Interviewer: Which surface does this binder cover? The target is a DUF1488 family protein from an unclassified Caballeronia, possibly just one domain of it, and the binder is an 82-residue minibinder.

Target sequence: MELPINQPPLRLTKRGVEFSVMRNNQSIACVMKIEALQQFFWLEPSAADQRILRCFLDGRARIFAVAERKTPICSDNSILLTAKDFRRH

Starting binder: SREEEKRRYYRRAYALVRRAQQDDAAYDRAVRELRRVLREALRRGLVDADGRFSLSEPPEEDAPSNFRFAGSREEFRAELAQ

Designer: It covers a loop bearing the target's Trp42 and a nearby helical surface with Asp58, Arg62 and Arg69. The binder's Val17, Ala20 and Gln21, in its first helix, and Leu34, in its second, lie against Trp42. Binder Asp24 forms salt bridges with Arg62 and Arg69, and binder Tyr27 rests on Arg62. All structures and binding effects here are computed, not measured, and may be mistaken.

Interviewer: With that design as the baseline, what does Asp28Ile do?

Designer: Predicted binding is about the same. In the second helix, Asp28 only grazes the target's Arg88, while isoleucine settles against it. The added contact brings no clear benefit, so Asp28 stays.

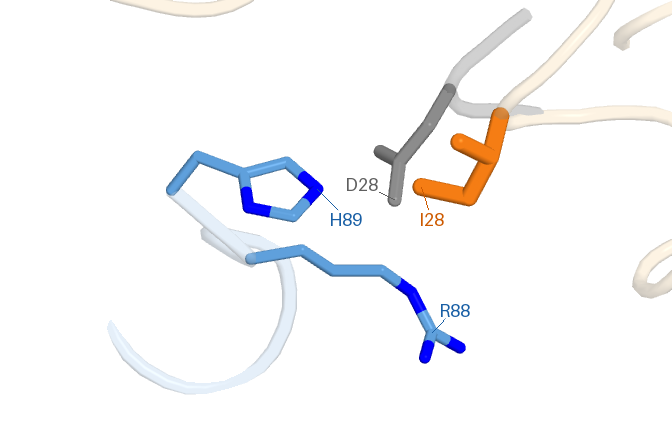
Asp28Ile near the target's Arg88 and His89, with the old side chain gray, the new one orange and target residues blue. Here and below, any dashes link polar atoms that lie close in one sampled model; the text goes by what most predictions agree on, which may be fewer bonds.

Interviewer: What about Tyr27Phe with Phe67Trp?

Designer: That mutant is a poorer predicted binder. Tyr27 leans on the target's Arg62, and Phe67, in a binder loop, brushes Trp42. The mutant cannot be placed reliably on the target, so its contacts are unknown. The lost hydroxyl or the larger ring could be responsible.

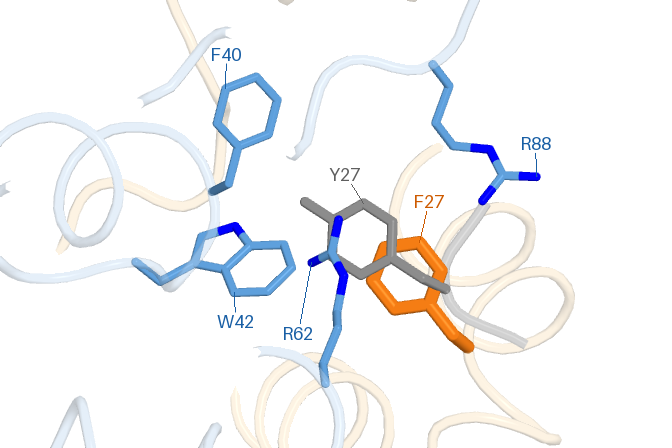
Tyr27Phe with the target's Phe40, Trp42, Arg62 and Arg88.

Interviewer: And Val17Leu?

Designer: Predicted binding is weaker. Val17 sits against the target's Trp42, and with leucine no dependable binding arrangement emerges. Both are hydrophobic, so I suspect the longer side chain fits badly beside that ring.

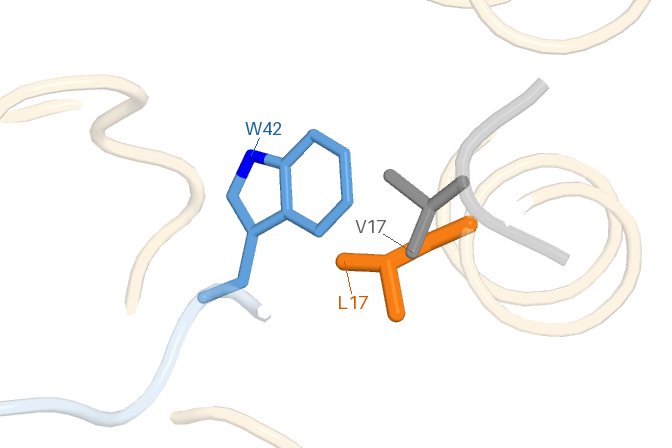
Val17Leu beside the target's Trp42.

Interviewer: How does Asp24Val fare?

Designer: It is a better predicted binder and becomes the baseline. This second-helix position gives up its salt bridges to the target's Arg62 and Arg69, but valine keeps touching Arg62 and adds Ala61. Binder Tyr27 also gains a hydrogen bond to Arg62, and binder Glu75 a salt bridge to the target's Arg87. An arginine has a hydrocarbon stem as well as a charged tip, so a nonpolar neighbour may suit it, and a short aspartate may not repay the cost of shedding water.

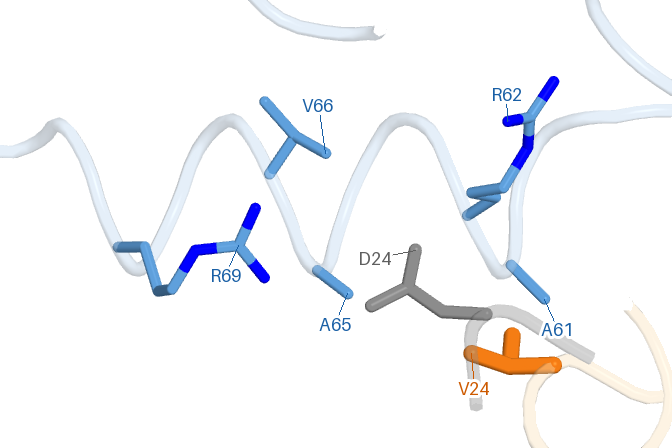
Asp24Val among the target's Ala61, Arg62, Ala65, Val66 and Arg69.

Interviewer: From there, what happens with Val24Ile and Arg52Lys?

Designer: Predicted binding is much weaker, and the binder's placement becomes uncertain. Val24 fits against the target's Ala61 and Arg62, where isoleucine might be awkward. Binder Arg52 is a loop residue with no lasting target contact, but it could matter to the fold, so neither mutation can be singled out.

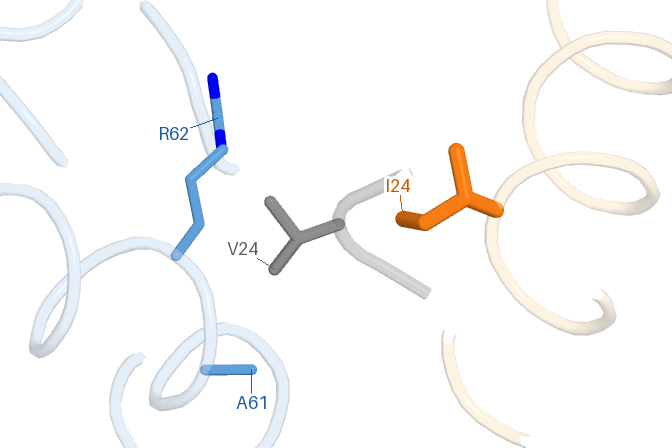
Val24Ile laid onto the earlier design's pose, by the target's Ala61 and Arg62.

Interviewer: What does Tyr27Glu give?

Designer: A far poorer predicted binder, with no trustworthy model of the complex. Tyr27 both lies against the target's Arg62 and hydrogen bonds to it. Glutamate offers the arginine an opposite charge, but that apparently cannot replace a broad aromatic ring.

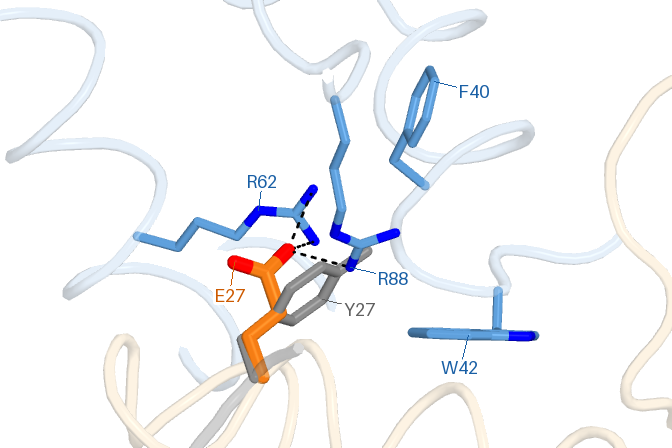
Tyr27Glu near the target's Phe40, Trp42, Arg62 and Arg88.

Interviewer: And Val17Trp together with Gln21Met?

Designer: Predicted binding is much weaker. In the baseline, these first-helix residues meet the target's Trp42 and Asp58 respectively, whereas the mutant finds no convincing position. Tryptophan adds considerable bulk and methionine removes a polar amide, and either could hurt.

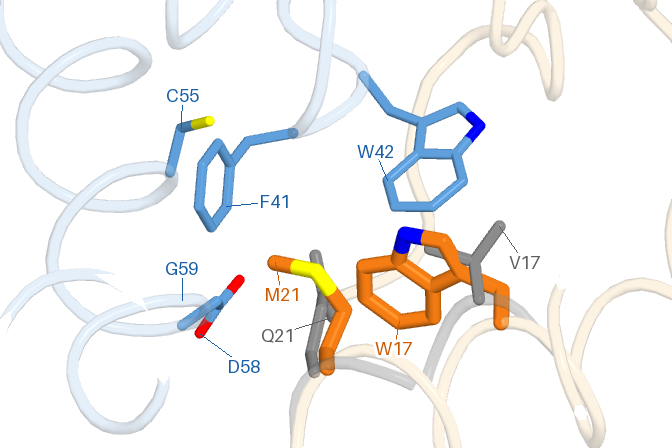
Val17Trp and Gln21Met with the target's Phe41, Trp42, Cys55, Asp58 and Gly59.

Interviewer: What comes of Val24Glu with Arg73Ser?

Designer: Predicted binding is much stronger, and both mutations enter the baseline. Glu24 trades valine's contact with the target's Ala61 for a salt bridge to Arg69, while still lying along Arg62. Being longer than aspartate, it may be better able to serve both arginines. Binder loop position 73 has no consistent target contact before or after, although an indirect contribution remains possible.

The binder also shifts. Its Ala20 gains a backbone hydrogen bond to Arg62, and its Gln21 now touches the target's Phe41 and hydrogen bonds to that residue's backbone. It loses the hydrogen bond from Tyr27 to Arg62, along with the Pro64 contact and Arg68 backbone hydrogen bond to Trp42.

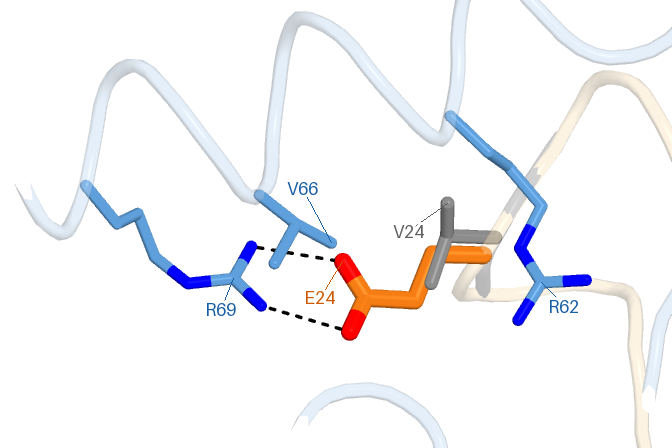
Val24Glu by the target's Arg62, Val66 and Arg69, with the old binder laid onto the new pose.

Interviewer: How does Ala20Asn compare with that baseline?

Designer: It is a much poorer predicted binder and cannot be positioned with any assurance. Ala20 tucks against the target's Trp42 while its backbone bonds to Arg62. Such a close approach probably leaves little room for a larger, polar side chain.

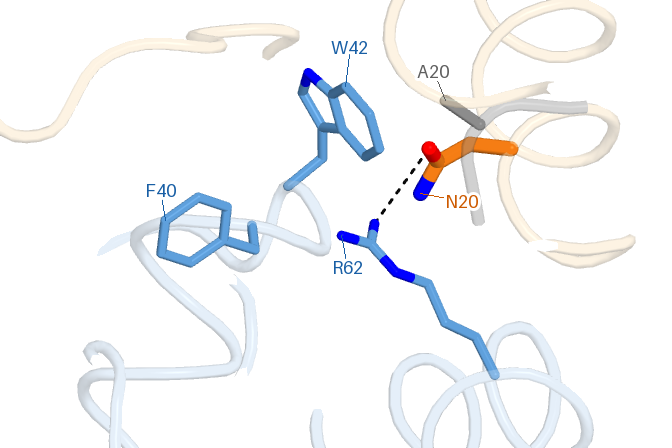
Ala20Asn with the target's Phe40, Trp42 and Arg62.

Interviewer: What about Arg68Lys, in the binder's loop?

Designer: Predicted binding is far weaker. Arg68 skims the target's loop from Trp42 to Pro45, and lysine skims only Trp42 and Pro45. Elsewhere, binder Ala20 loses its bond to Arg62, Gln21 its packing with Phe41, and Tyr27 its contact with the target's Phe40. The charge is unchanged, so arginine's flat tip may help seat the binder, though such light contacts hardly explain the size of the effect.

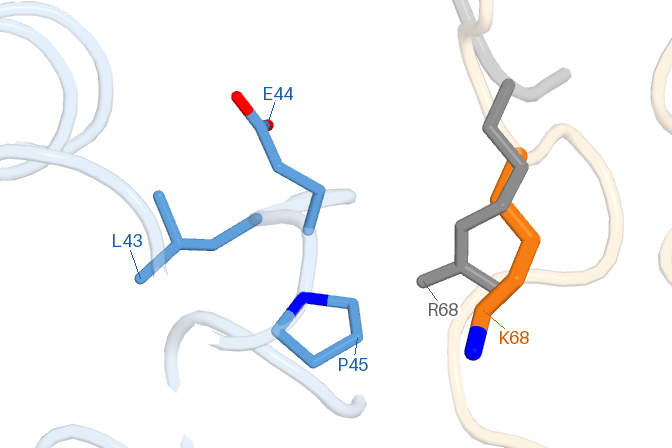
Arg68Lys beside the target's Leu43, Glu44 and Pro45.

Interviewer: And Val17Trp by itself?

Designer: Again predicted binding is much weaker. Valine's contact with the target's Trp42 gives way to an unresolved arrangement, this time without any change to Gln21. Taken with the leucine result, that suggests a space sized for a small hydrophobic side chain.

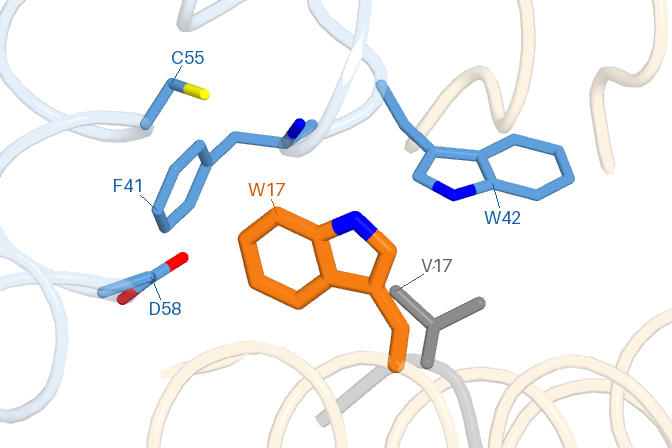
Val17Trp near the target's Phe41, Trp42, Cys55 and Asp58.

Interviewer: What does Tyr14Arg do?

Designer: It makes a far poorer predicted binder. Tyr14, in the first helix, has no regular target contact, and arginine just reaches the target's Asp58 without forming a salt bridge. The binder moves: its Tyr27 leaves Phe40 and Trp42 and meets Arg88, its Phe69 comes against Trp42, and its Ala20 loses the bond to Arg62. Tyrosine may support the binder's own structure, but the contacts don't establish that.

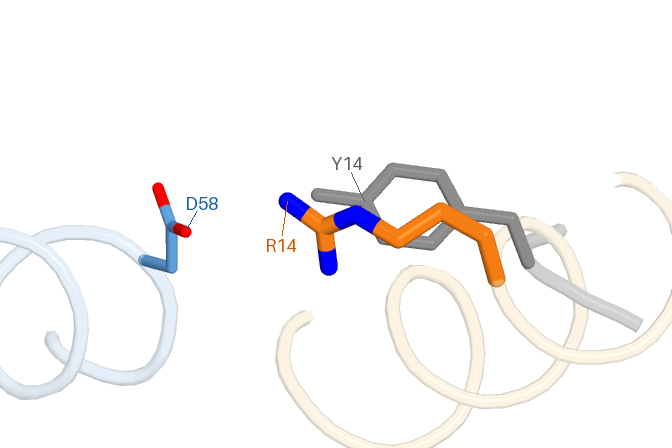
Tyr14Arg near the target's Asp58.

Interviewer: How about Gln21Ala with Tyr27Phe?

Designer: Predicted binding becomes much weaker. Gln21 lies against the target's Phe41, Trp42 and Asp58, whereas alanine makes only glancing contacts and cannot keep the hydrogen bond to Phe41. Phe27 retains Arg62 but exchanges Phe40 and Trp42 for Arg88. As the binder shifts, its Ala20 loses the bond to Arg62 and its Ser72 a hydrogen bond to the backbone of the target's Gln38. Both mutations remove polar groups, and their shares cannot be separated.

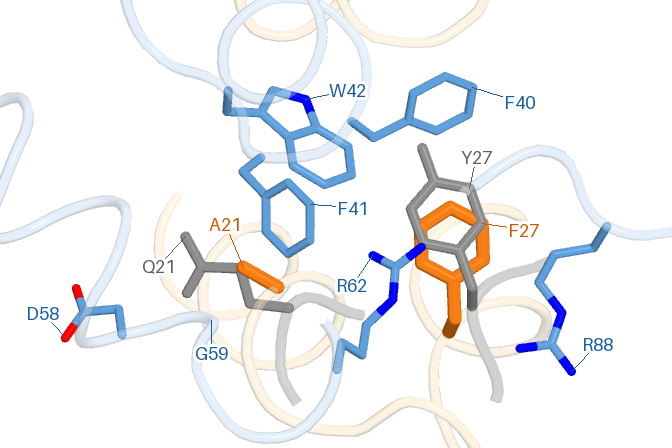
Gln21Ala and Tyr27Phe among the target's Phe40, Phe41, Trp42, Asp58, Arg62 and Arg88.

Interviewer: And Gln22Arg with Tyr27Lys?

Designer: That pair is a much poorer predicted binder, with no reliable placement. Gln22, in the first helix, lightly touches the target's Asp58, Ala61 and Arg62, while Tyr27 spans Phe40, Trp42 and Arg62. Both mutations put positive charge near Arg62, and one also removes a ring, so repulsion and lost packing are both plausible.

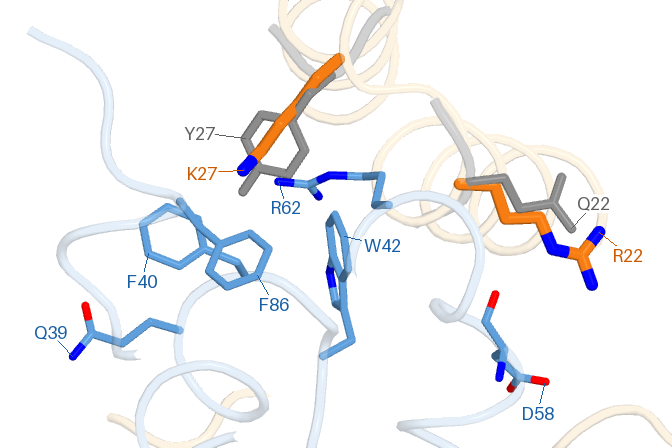
Gln22Arg and Tyr27Lys laid onto the earlier design's pose, near the target's Phe40, Trp42, Asp58 and Arg62.

Interviewer: What happens with Glu24Ala?

Designer: Predicted binding is far weaker. Alanine still touches the target's Arg62 but cannot form the salt bridge to Arg69. The binder's Ala20, Tyr27 and Ser72 also lose their links to Arg62, Phe40 and Gln38 respectively. This single mutation shows that glutamate matters in this baseline, probably by helping to hold the whole arrangement in place.

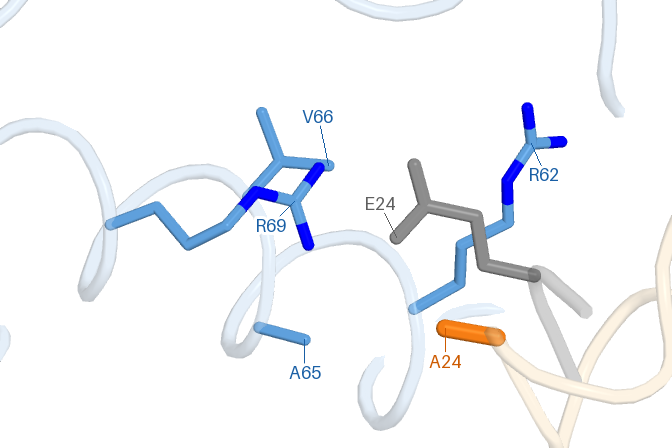
Glu24Ala with the target's Arg62, Ala65, Val66 and Arg69.

Interviewer: What about Asp28Gln and Arg68Met?

Designer: The mutant is a far poorer predicted binder. In this baseline Asp28 forms a salt bridge with the target's Arg88, which neutral glutamine merely lies against. Met68 rests on the target's Glu44 but lacks arginine's complementary charge, and the bond from binder Ala20 to Arg62 disappears. Losing either charge could contribute.

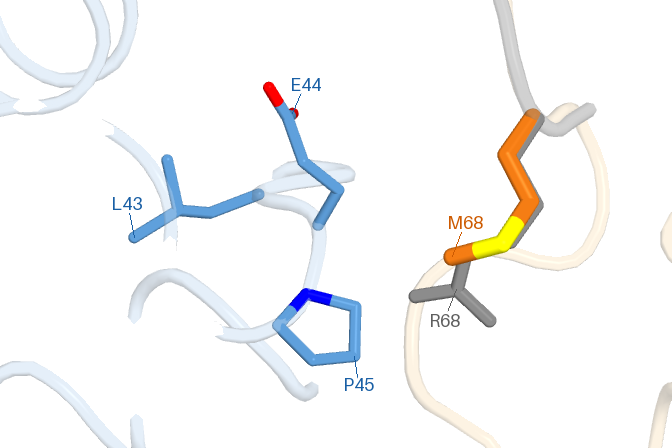
Arg68Met by the target's Leu43, Glu44 and Pro45.

Interviewer: And Arg68Phe with Gly71Met?

Designer: Predicted binding is much weaker. Both loop positions go from faint contact to firmer packing, Phe68 with the target's Glu44 and Met71 with Trp42. Yet binder Ala20 loses its bond to Arg62, Gln21 its packing with Phe41, and Tyr27 its contact with Phe40. Arg68Lys alone causes those losses too, so removing arginine might be enough, though the extra bulk at 71 could also interfere.

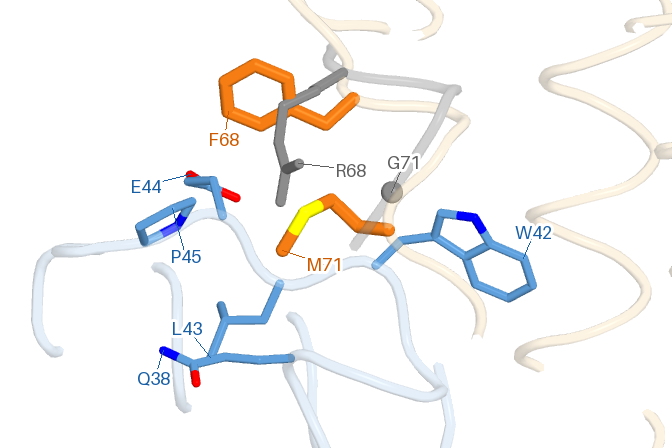
Arg68Phe and Gly71Met with the target's Gln38, Trp42, Leu43, Glu44 and Pro45.

Interviewer: How does Ser54Leu with Phe69Pro fare?

Designer: It is a much poorer predicted binder. Binder loop position 54 makes no sustained target contact either way. Phe69 has a backbone hydrogen bond to the target's Trp42, while proline, which lacks a backbone NH and restricts the loop's shape, loses steady contact altogether. The binder shifts and its Arg68 backbone bonds to Trp42 instead, but the same links from Ala20, Gln21 and Tyr27 are lost. Proline is the likelier cause, though it is not isolated.

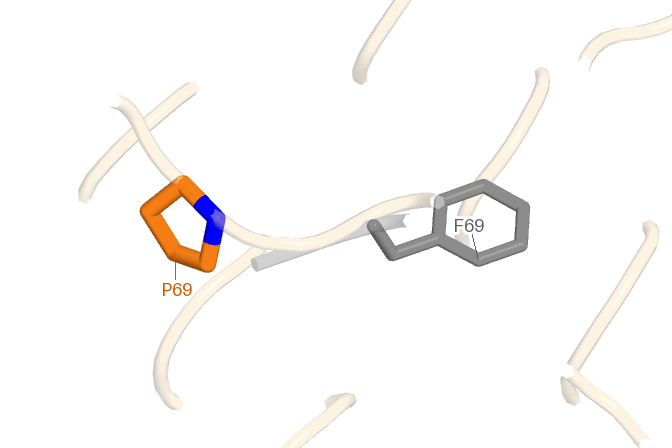
Phe69Pro, with the old binder laid onto the new pose and no target residue close enough to be drawn.

Interviewer: Which design comes out best overall?

Designer: The one carrying Asp24Glu and Arg73Ser, reached by way of Val24. Its predicted binding is much stronger than the starting design's, and its interface is modelled with confidence.

Final binder: SREEEKRRYYRRAYALVRRAQQDEAAYDRAVRELRRVLREALRRGLVDADGRFSLSEPPEEDAPSNFRFAGSSEEFRAELAQ

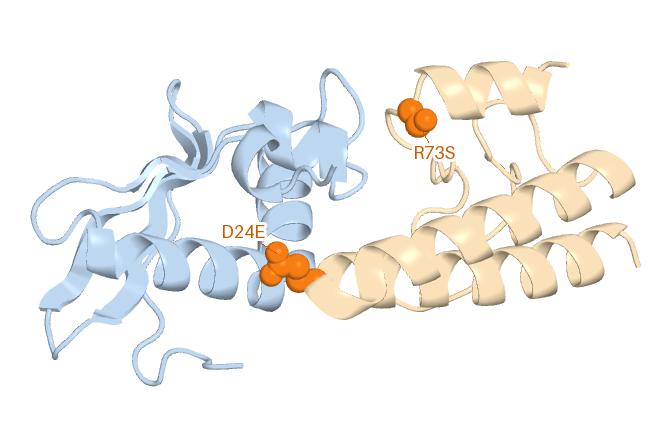
The whole final complex, with the target pale blue, the binder pale orange and side chains that differ from the start as orange spheres.

Interviewer: So what does this target want from a binder?

Designer: The predictions favor a close fit around the target's Trp42. That means small side chains at binder positions 17 and 20, valine and alanine here, with Val31, Leu34 and Phe67 completing the hydrophobic surround. They favor glutamine at 21, bonding to the backbone of the target's Phe41, and tyrosine at 27, spanning Phe40, Trp42 and Arg62.

Toward the target's arginines, they favor glutamate at 24, lying along Arg62 and pairing with Arg69. Asp28 pairs with Arg88, though its own contribution is less certain. In the binder's loop, Phe69 bonds through its backbone to Trp42, and Ser72 bonds to the backbone of Gln38. Arg68 and Tyr14 appear worth keeping despite having little or no direct contact.

The predictions argue against extra bulk at 17 or 20, a charged residue at 27, alanine at 24 and, less directly, proline at 69. Above all, they disfavor gaining a local contact at the expense of the way both helices sit against Trp42 and Arg62.